# Substitutions in a minibinder against a velvet domain protein

The target was a velvet domain-containing protein from Sordariaceae.

Target sequence: MSTSTSGGASFVVQPPEFILTEQNINILAVVRYGPLPPTLLPEDLHALLCLGNPDAKPLADRTVYPVQTGQGLAVTGVALPGEEDRHGAPYAFFLFHNAKFPKEGNYKVGISINEDKIDLTNLAQLWSREFTVGEVAGDMRRSPGEQRIIDKLKDAGVFGAN

Starting binder sequence: MSPSLIFLLKMLKYLEKRGIDFDVDDDDSEEEVAKKAKKIAKEKIDEYLESGGKAFSDEVFFMLVMLLTYVSNMLQ

The predicted pose of the binder on its target:
Amino acid sequence: MSTSTSGGASFVVQPPEFILTEQNINILAVVRYGPLPPTLLPEDLHALLCLGNPDAKPLADRTVYPVQTGQGLAVTGVALPGEEDRHGAPYAFFLFHNAKFPKEGNYKVGISINEDKIDLTNLAQLWSREFTVGEVAGDMRRSPGEQRIIDKLKDAGVFGAN
Amino acid sequence: MSPSLIFLLKMLKYLEKRGIDFDVDDDDSEEEVAKKAKKIAKEKIDEYLESGGKAFSDEVFFMLVMLLTYVSNMLQ
Repeated sequence: MSTSTSGGASFVVQPPEFILTEQNINILAVVRYGPLPPTLLPEDLHALLCLGNPDAKPLADRTVYPVQTGQGLAVTGVALPGEEDRHGAPYAFFLFHNAKFPKEGNYKVGISINEDKIDLTNLAQLWSREFTVGEVAGDMRRSPGEQRIIDKLKDAGVFGAN
Repeated sequence: MSPSLIFLLKMLKYLEKRGIDFDVDDDDSEEEVAKKAKKIAKEKIDEYLESGGKAFSDEVFFMLVMLLTYVSNMLQ
């Protein structure tokens, strides 16, 4: 499914390989973490996103970062119906959406998944596949497994109203 | 205290336990905290890069970049 896995986390939807500059990307990425133990709720988990170069080195230059609307500074985890492990334990899903990239380049996105209780605990860090922002339009088609997850996120209202 | 400031302070605490001093006072406003965090995060990111990744762990570096991203969005 995902080409990148770290500490129980994986991308279930990777960024498009090619993005037009200033193109509105409805779904930038979806990450899954788990399975969750009984003491851990999806809403206690928050994911942060950074931009990196193709060598998976985070970029500090803010001018290349995507502009996102309608999404909080930290993305809250959500469980999806029918997306449990073989023992019935849920996963937490994190949707990064409504992104526009202002500048051409070759990038990866980096994700940290954190437990946000009394203290912050880093649970996982992972990197996406490389993608190119430029003048070439990407193919936005998804595999059946990806489309199943996207459809469930839509049904859960994560994208907002129709 | 706003949820954004609470989360920010938790990130700072995480990094402080790992050796990064943000020089934040109890009396600082949300904007002052974010500005101090931004300044120090940039300095420490530069330190890590200049050292060829040897100044501190990759985990700390990754979280510093996440912090920089977070506070940059807060200050917009």

All structures and effects on binding are a prediction model's presumably reasonable guesses, not measurements.

## Round 1: Lys10→Gln

Lys10, in the binder's first helix, formed a salt bridge with target Asp116 and a hydrogen bond to the backbone of target Lys117. With glutamine, the design ranked about the same, and the starting sequence remained the baseline. Gln10 hydrogen-bonded to the target backbone at Asp116 and Ile118 and rested on Leu120, which probably compensated for the lost charge.

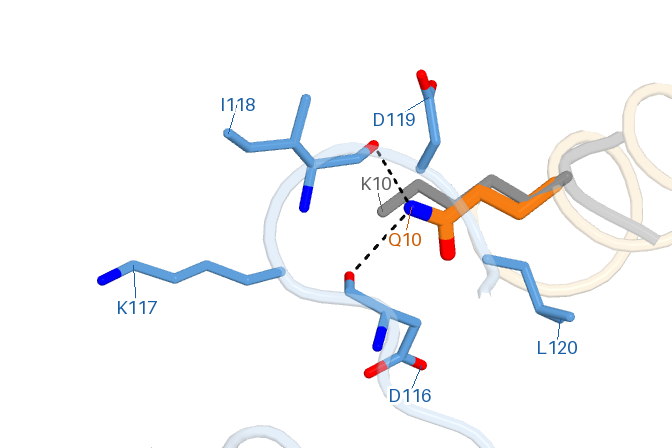
Lys10→Gln beside target residues Asp116 to Leu120, with the old side chain gray, the new one orange and the target's residues blue. Only one of the repeated predictions is pictured each time, with dashes for its possible hydrogen bonds; the text goes by what most predictions agree on, which may be fewer bonds.

## Round 2: Lys10→Ala

The same lysine, with its polar links to target Asp116 and Lys117, was shortened to alanine. This was a predicted loss. Ala10 touched only target Leu120, suggesting that hydrogen bonding mattered more here than positive charge.

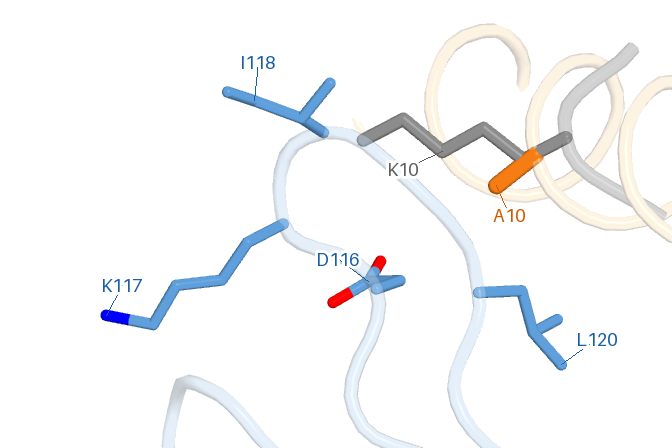
Lys10→Ala with target Asp116, Lys117, Ile118 and Leu120.

## Round 3: Tyr14→Arg + Lys17→Asp

Further along helix 1, Tyr14 lay against target Asn122, and Lys17 paired with target Asp119. The double substitution ranked far worse. The variant could not be placed reliably on the target. Repulsion between the new aspartate and target Asp119 was a plausible cause, but neither change was tested alone.

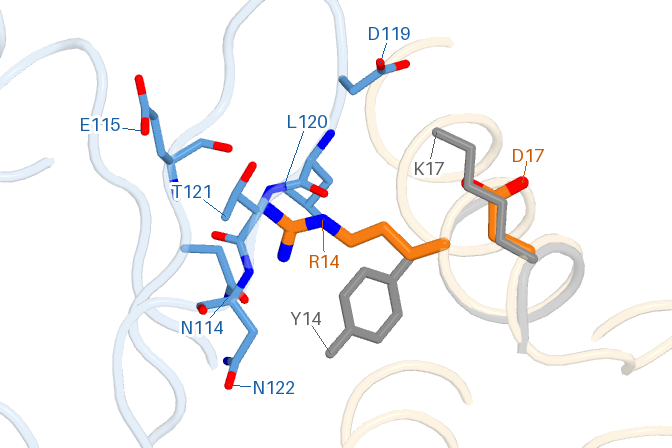
Tyr14→Arg + Lys17→Asp laid onto the earlier design's pose, near target Asp119, Leu120 and Asn122.

## Round 4: Met66→Ala

Met66, in helix 3, lay across the target's strands at Leu48, Leu49, Cys50, Ile111 and Ser112. Alanine was computed to be unfavorable. It reached only target Leu48, probably leaving this largely nonpolar patch poorly covered.

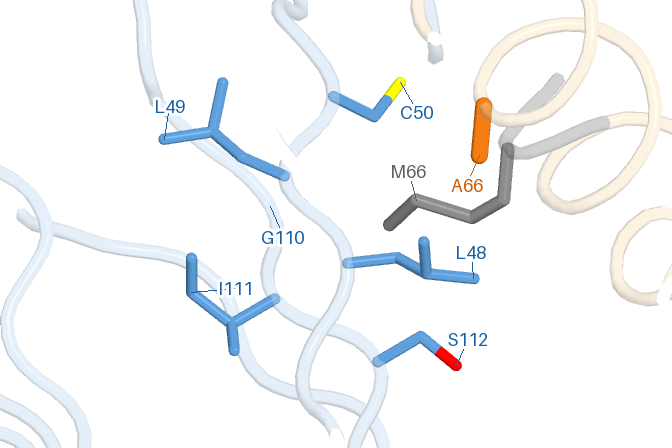
Met66→Ala over target Leu48 to Cys50 and Gly110 to Ser112.

## Round 5: Phe62→Ala

One helical turn away, Phe62 nestled among target Cys50, Pro58, Gly110, Ile111, Ser112, Gln125 and Trp127. Removing its ring brought a large predicted loss. Ala62 merely grazed target Pro58, so the ring appeared to be a major hydrophobic anchor.

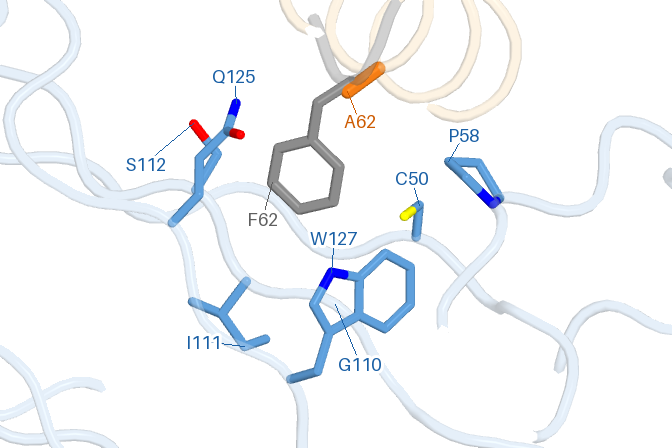
Phe62→Ala among target Cys50, Pro58, Gln125 and Trp127.

## Round 6: Lys13→Phe

Lys13, in helix 1, made a salt bridge with target Asp119. The phenylalanine variant was predicted to bind worse. Its ring still met the aspartate, but nonpolar contact was presumably a poor exchange for a charge pair.

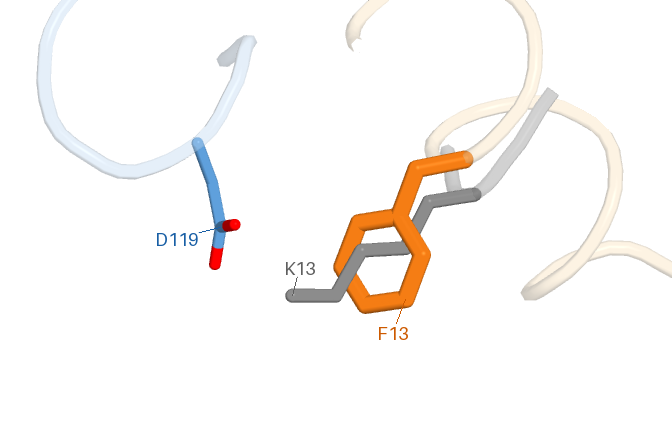
Lys13→Phe beside target Asp119.

## Round 7: Ser72→Met

Ser72, late in helix 3, only brushed target Arg62. Methionine left the ranking essentially unchanged and was not kept. Its contact with that arginine was equally faint, so the extra length apparently added little.

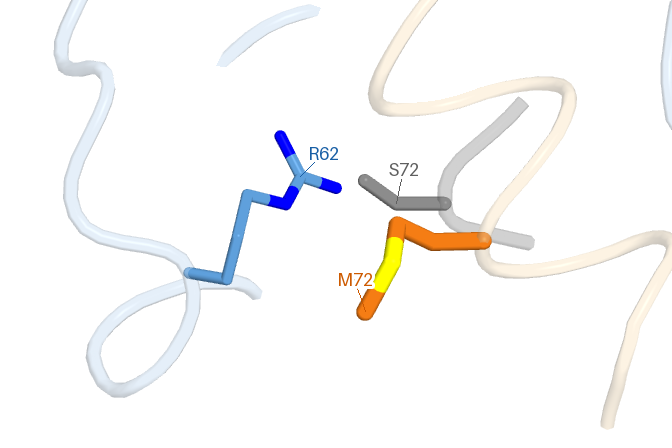
Ser72→Met near target Arg62.

## Round 8: Leu68→Ile

Leu68, also in helix 3, leaned on target Ala60. Its isomer isoleucine was computed to be about neutral, and the baseline stood. Ile68 only skimmed target Arg62, suggesting that the alanine contact was dispensable.

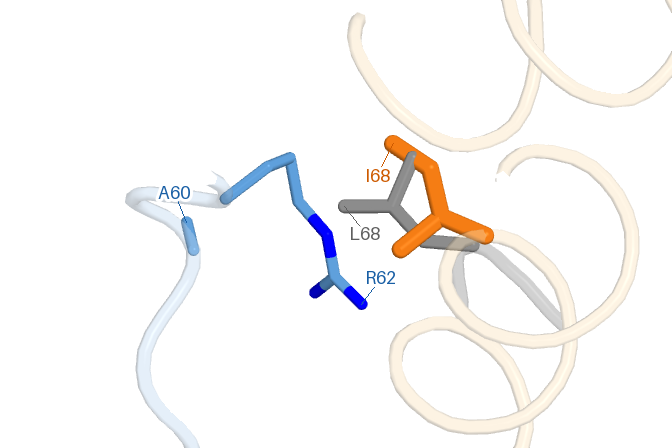
Leu68→Ile with target Ala60 and Arg62.

## Round 9: Phe62→Tyr

This substitution added a hydroxyl to the ring lying among target Cys50, Pro58, Gly110 to Ser112, Gln125 and Trp127. The variant ranked roughly level with the baseline and was not adopted. Tyr62 retained target Cys50, Pro58, Gln125 and Trp127 as partners, so either aromatic ring seemed adequate.

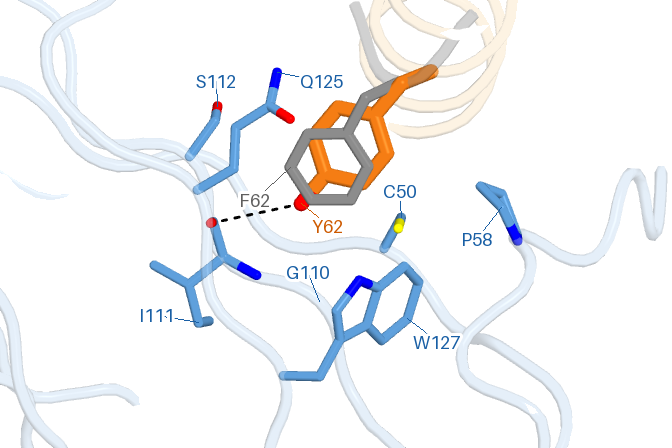
Phe62→Tyr among target Cys50, Pro58, Gln125 and Trp127.

## Round 10: Phe7→Val

Phe7, in helix 1, spanned target His46, Leu48, Ala74, Asp116 and Leu120. Valine was computed to be strongly unfavorable. It made only glancing contact with target Ala74 and was probably too short to fill the site.

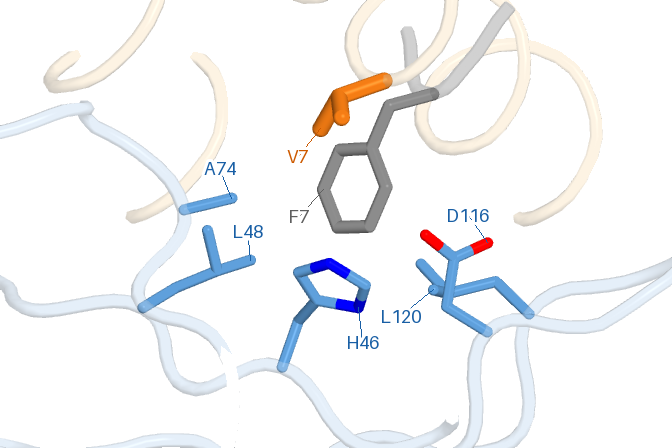
Phe7→Val with target His46, Leu48, Ala74, Asp116 and Leu120.

## Round 11: Phe7→Ile

The same ring, bridging from target His46 and Leu48 to Leu120, was next replaced by isoleucine. The design ranked worse than the baseline. Ile7 held on to target His46 and Ala74 but lost the rest. The milder penalty than valine's suggested that added bulk partly stood in for the ring.

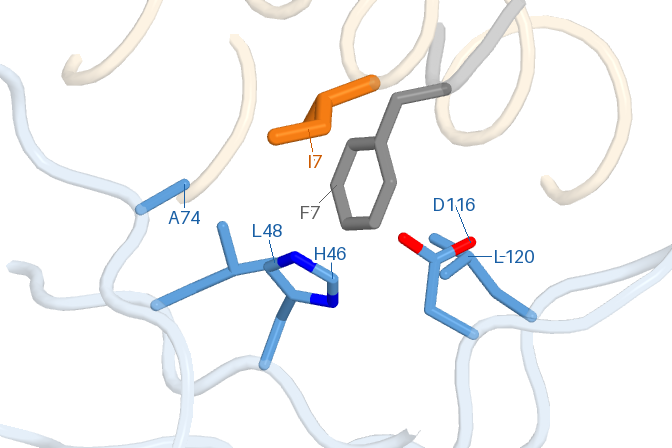
Phe7→Ile with target His46, Leu48, Ala74, Asp116 and Leu120.

## Round 12: Phe61→Ile

Phe61, in helix 3, rested on Pro58 in a target loop. Isoleucine gave a predicted loss. It scarcely reached the proline. Aromatic faces often stack well on proline rings, and a branched aliphatic side chain probably could not reproduce that fit.

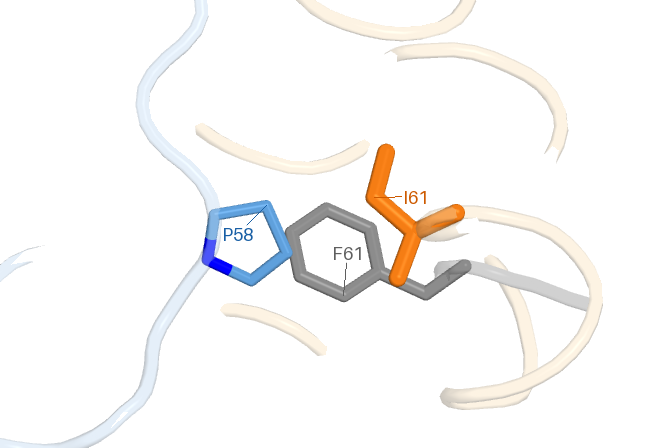
Phe61→Ile beside target Pro58.

## Round 13: Met66→Asp

Aspartate replaced the methionine covering target Leu48 to Cys50, Ile111 and Ser112. This variant was predicted to bind worse. Asp66 touched target Leu48 and hydrogen-bonded to target Ser112, but that bond likely could not repay the lost packing and the cost of partly burying a charge.

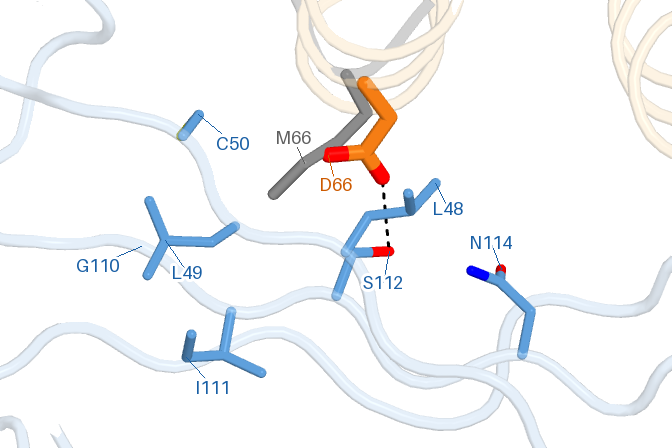
Met66→Asp near target Leu48, Cys50, Ser112 and Asn114.

## Round 14: Glu59→Thr + Phe62→Ala

In helix 3, Glu59 lay just within reach of target Asn122 and Gln125, while Phe62 filled the site beside target Cys50 and Trp127. Together the substitutions ranked worse. Thr59 stayed peripheral, and Ala62 only brushed target Pro58 and Gln125, again implicating the missing ring. The contacts did not explain why the loss was smaller than with Phe62→Ala alone.

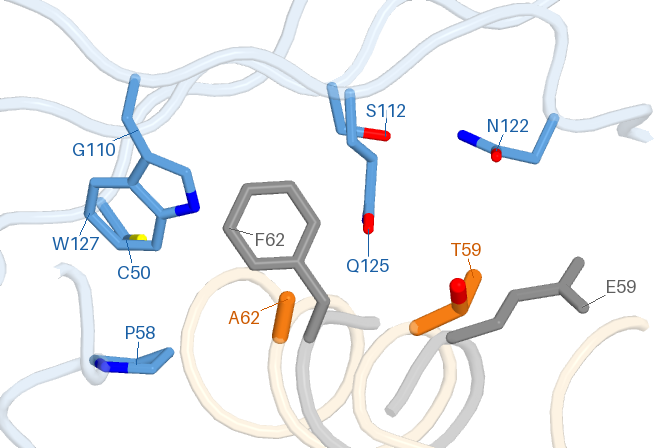
Glu59→Thr + Phe62→Ala with target Cys50, Pro58, Asn122, Gln125 and Trp127.

## Round 15: Phe61→Tyr + Val65→Leu

Phe61 and Val65, a turn apart in helix 3, both touched target Pro58, and the valine also met target Cys50. The pair produced a predicted gain and became the baseline. Tyr61 kept a ring against the proline, while Leu65 preserved the valine's contacts and reached target Trp127. Elsewhere, binder Asp46 gained a salt bridge with target Arg62. Fuller packing and the new charge pair may both have helped, but neither substitution could be credited separately.

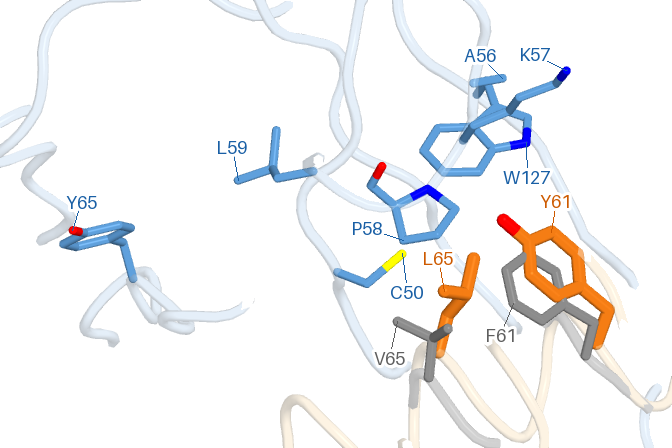
Phe61→Tyr + Val65→Leu around target Cys50, Pro58 and Trp127.

## Round 16: Lys10→Pro + Glu59→Met

Lys10 linked helix 1 to target Asp116 and Lys117, whereas Glu59 hardly met target Asn122 and Gln125. The combination ranked far worse than the new baseline. No trustworthy placement emerged. Proline removes the polar side chain and tends to disrupt helices, making it the likelier cause, although the methionine's effect was not isolated.

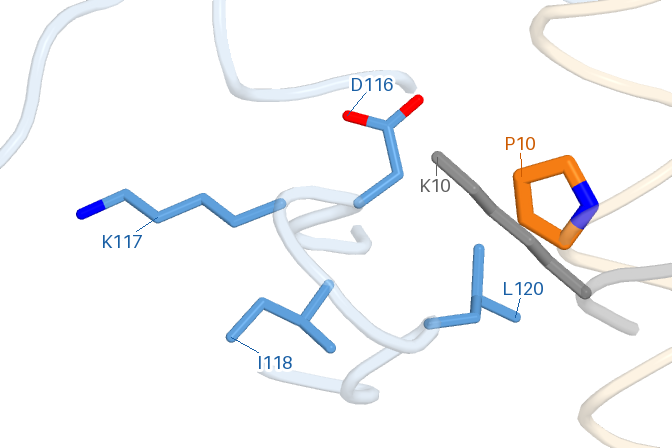
Lys10→Pro with target Asp116, Lys117, Ile118 and Leu120.

## Round 17: Lys42→Glu

Lys42, in helix 2, had only marginal contact with target Arg62. Reversing its charge was computed to be favorable, and Glu42 joined the baseline. Direct contact remained slight, but binder Thr69 now met target Pro66, and binder Asn73 met target Tyr65. Replacing repulsion from the arginine with attraction may have helped at a distance, though the glutamate's own contacts did not explain the gain.

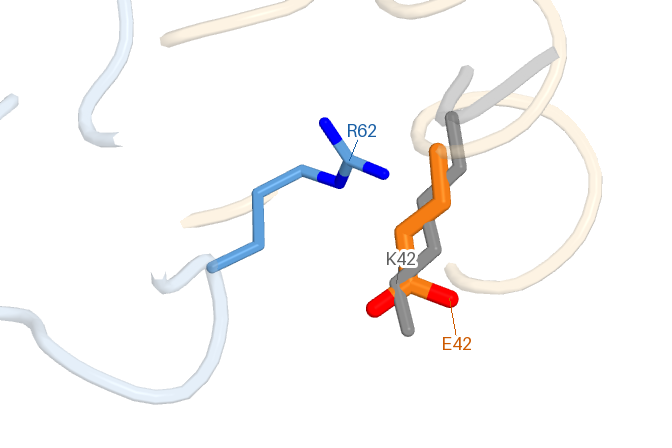
Lys42→Glu near target Arg62.

## Round 18: Val33→Ser + Met66→Ile

Val33, in helix 2, had no lasting contact with the target, while Met66 covered target Leu48 to Cys50 and Gly110 to Ser112. The variant was predicted to bind worse and was dropped. Ser33 likewise found no steady partner, and Ile66 missed target Gly110 and Ile111. Binder Asn73 also lost its hydrogen bond to the backbone of target Gln68. Shorter reach would fit the other Met66 results, but the serine may have contributed, perhaps by destabilizing its helix.

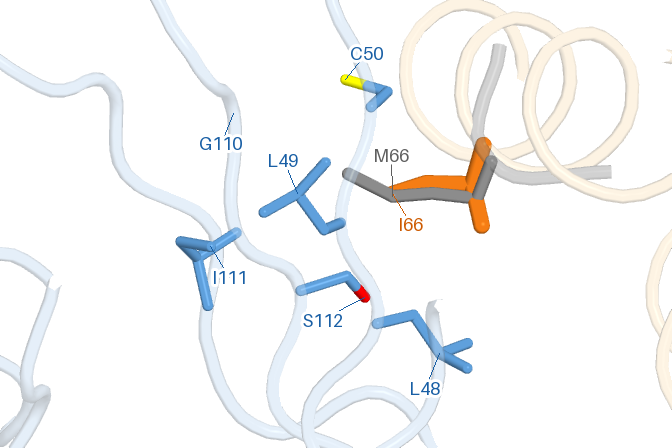
Met66→Ile over target Leu48 to Cys50 and Gly110 to Ser112.

## The final design

The best design came from round 17. It carried Lys42→Glu + Phe61→Tyr + Val65→Leu, ranked better than the start, and had a confidently predicted interface.

Final sequence: MSPSLIFLLKMLKYLEKRGIDFDVDDDDSEEEVAKKAKKIAEEKIDEYLESGGKAFSDEVYFMLLMLLTYVSNMLQ

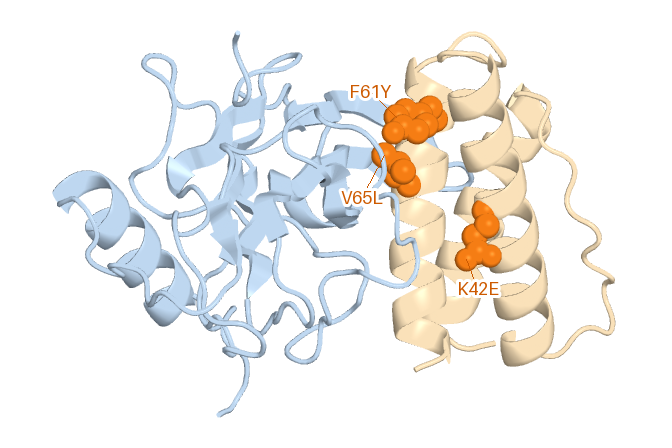
The whole final complex, with the target pale blue, the binder pale orange and the side chains that differ from the start as orange spheres.

## What this target wants from a binder

The predictions favored large hydrophobic side chains over the target's strands: phenylalanine at binder position 7, phenylalanine or tyrosine at 62, and long, flexible methionine at 66. Around target Pro58 and Trp127, they favored tyrosine at binder position 61 together with leucine at 65.

Around this core, they favored complementary polar groups. Lysine or glutamine suited binder position 10, near target Asp116, and lysines at 13 and 17 paired with target Asp119, although Lys17 was only changed together with Tyr14. Near target Arg62, the best design offered the acidic Glu42 and Asp46. The substitutions tried at binder positions 68 and 72 made little difference.

The predictions argued against shrinking the hydrophobic anchors, putting aspartate at binder position 66, or removing the polar groups at 10 and 13. Less directly, they also warned against proline within helix 1 and an acidic side chain facing target Asp119.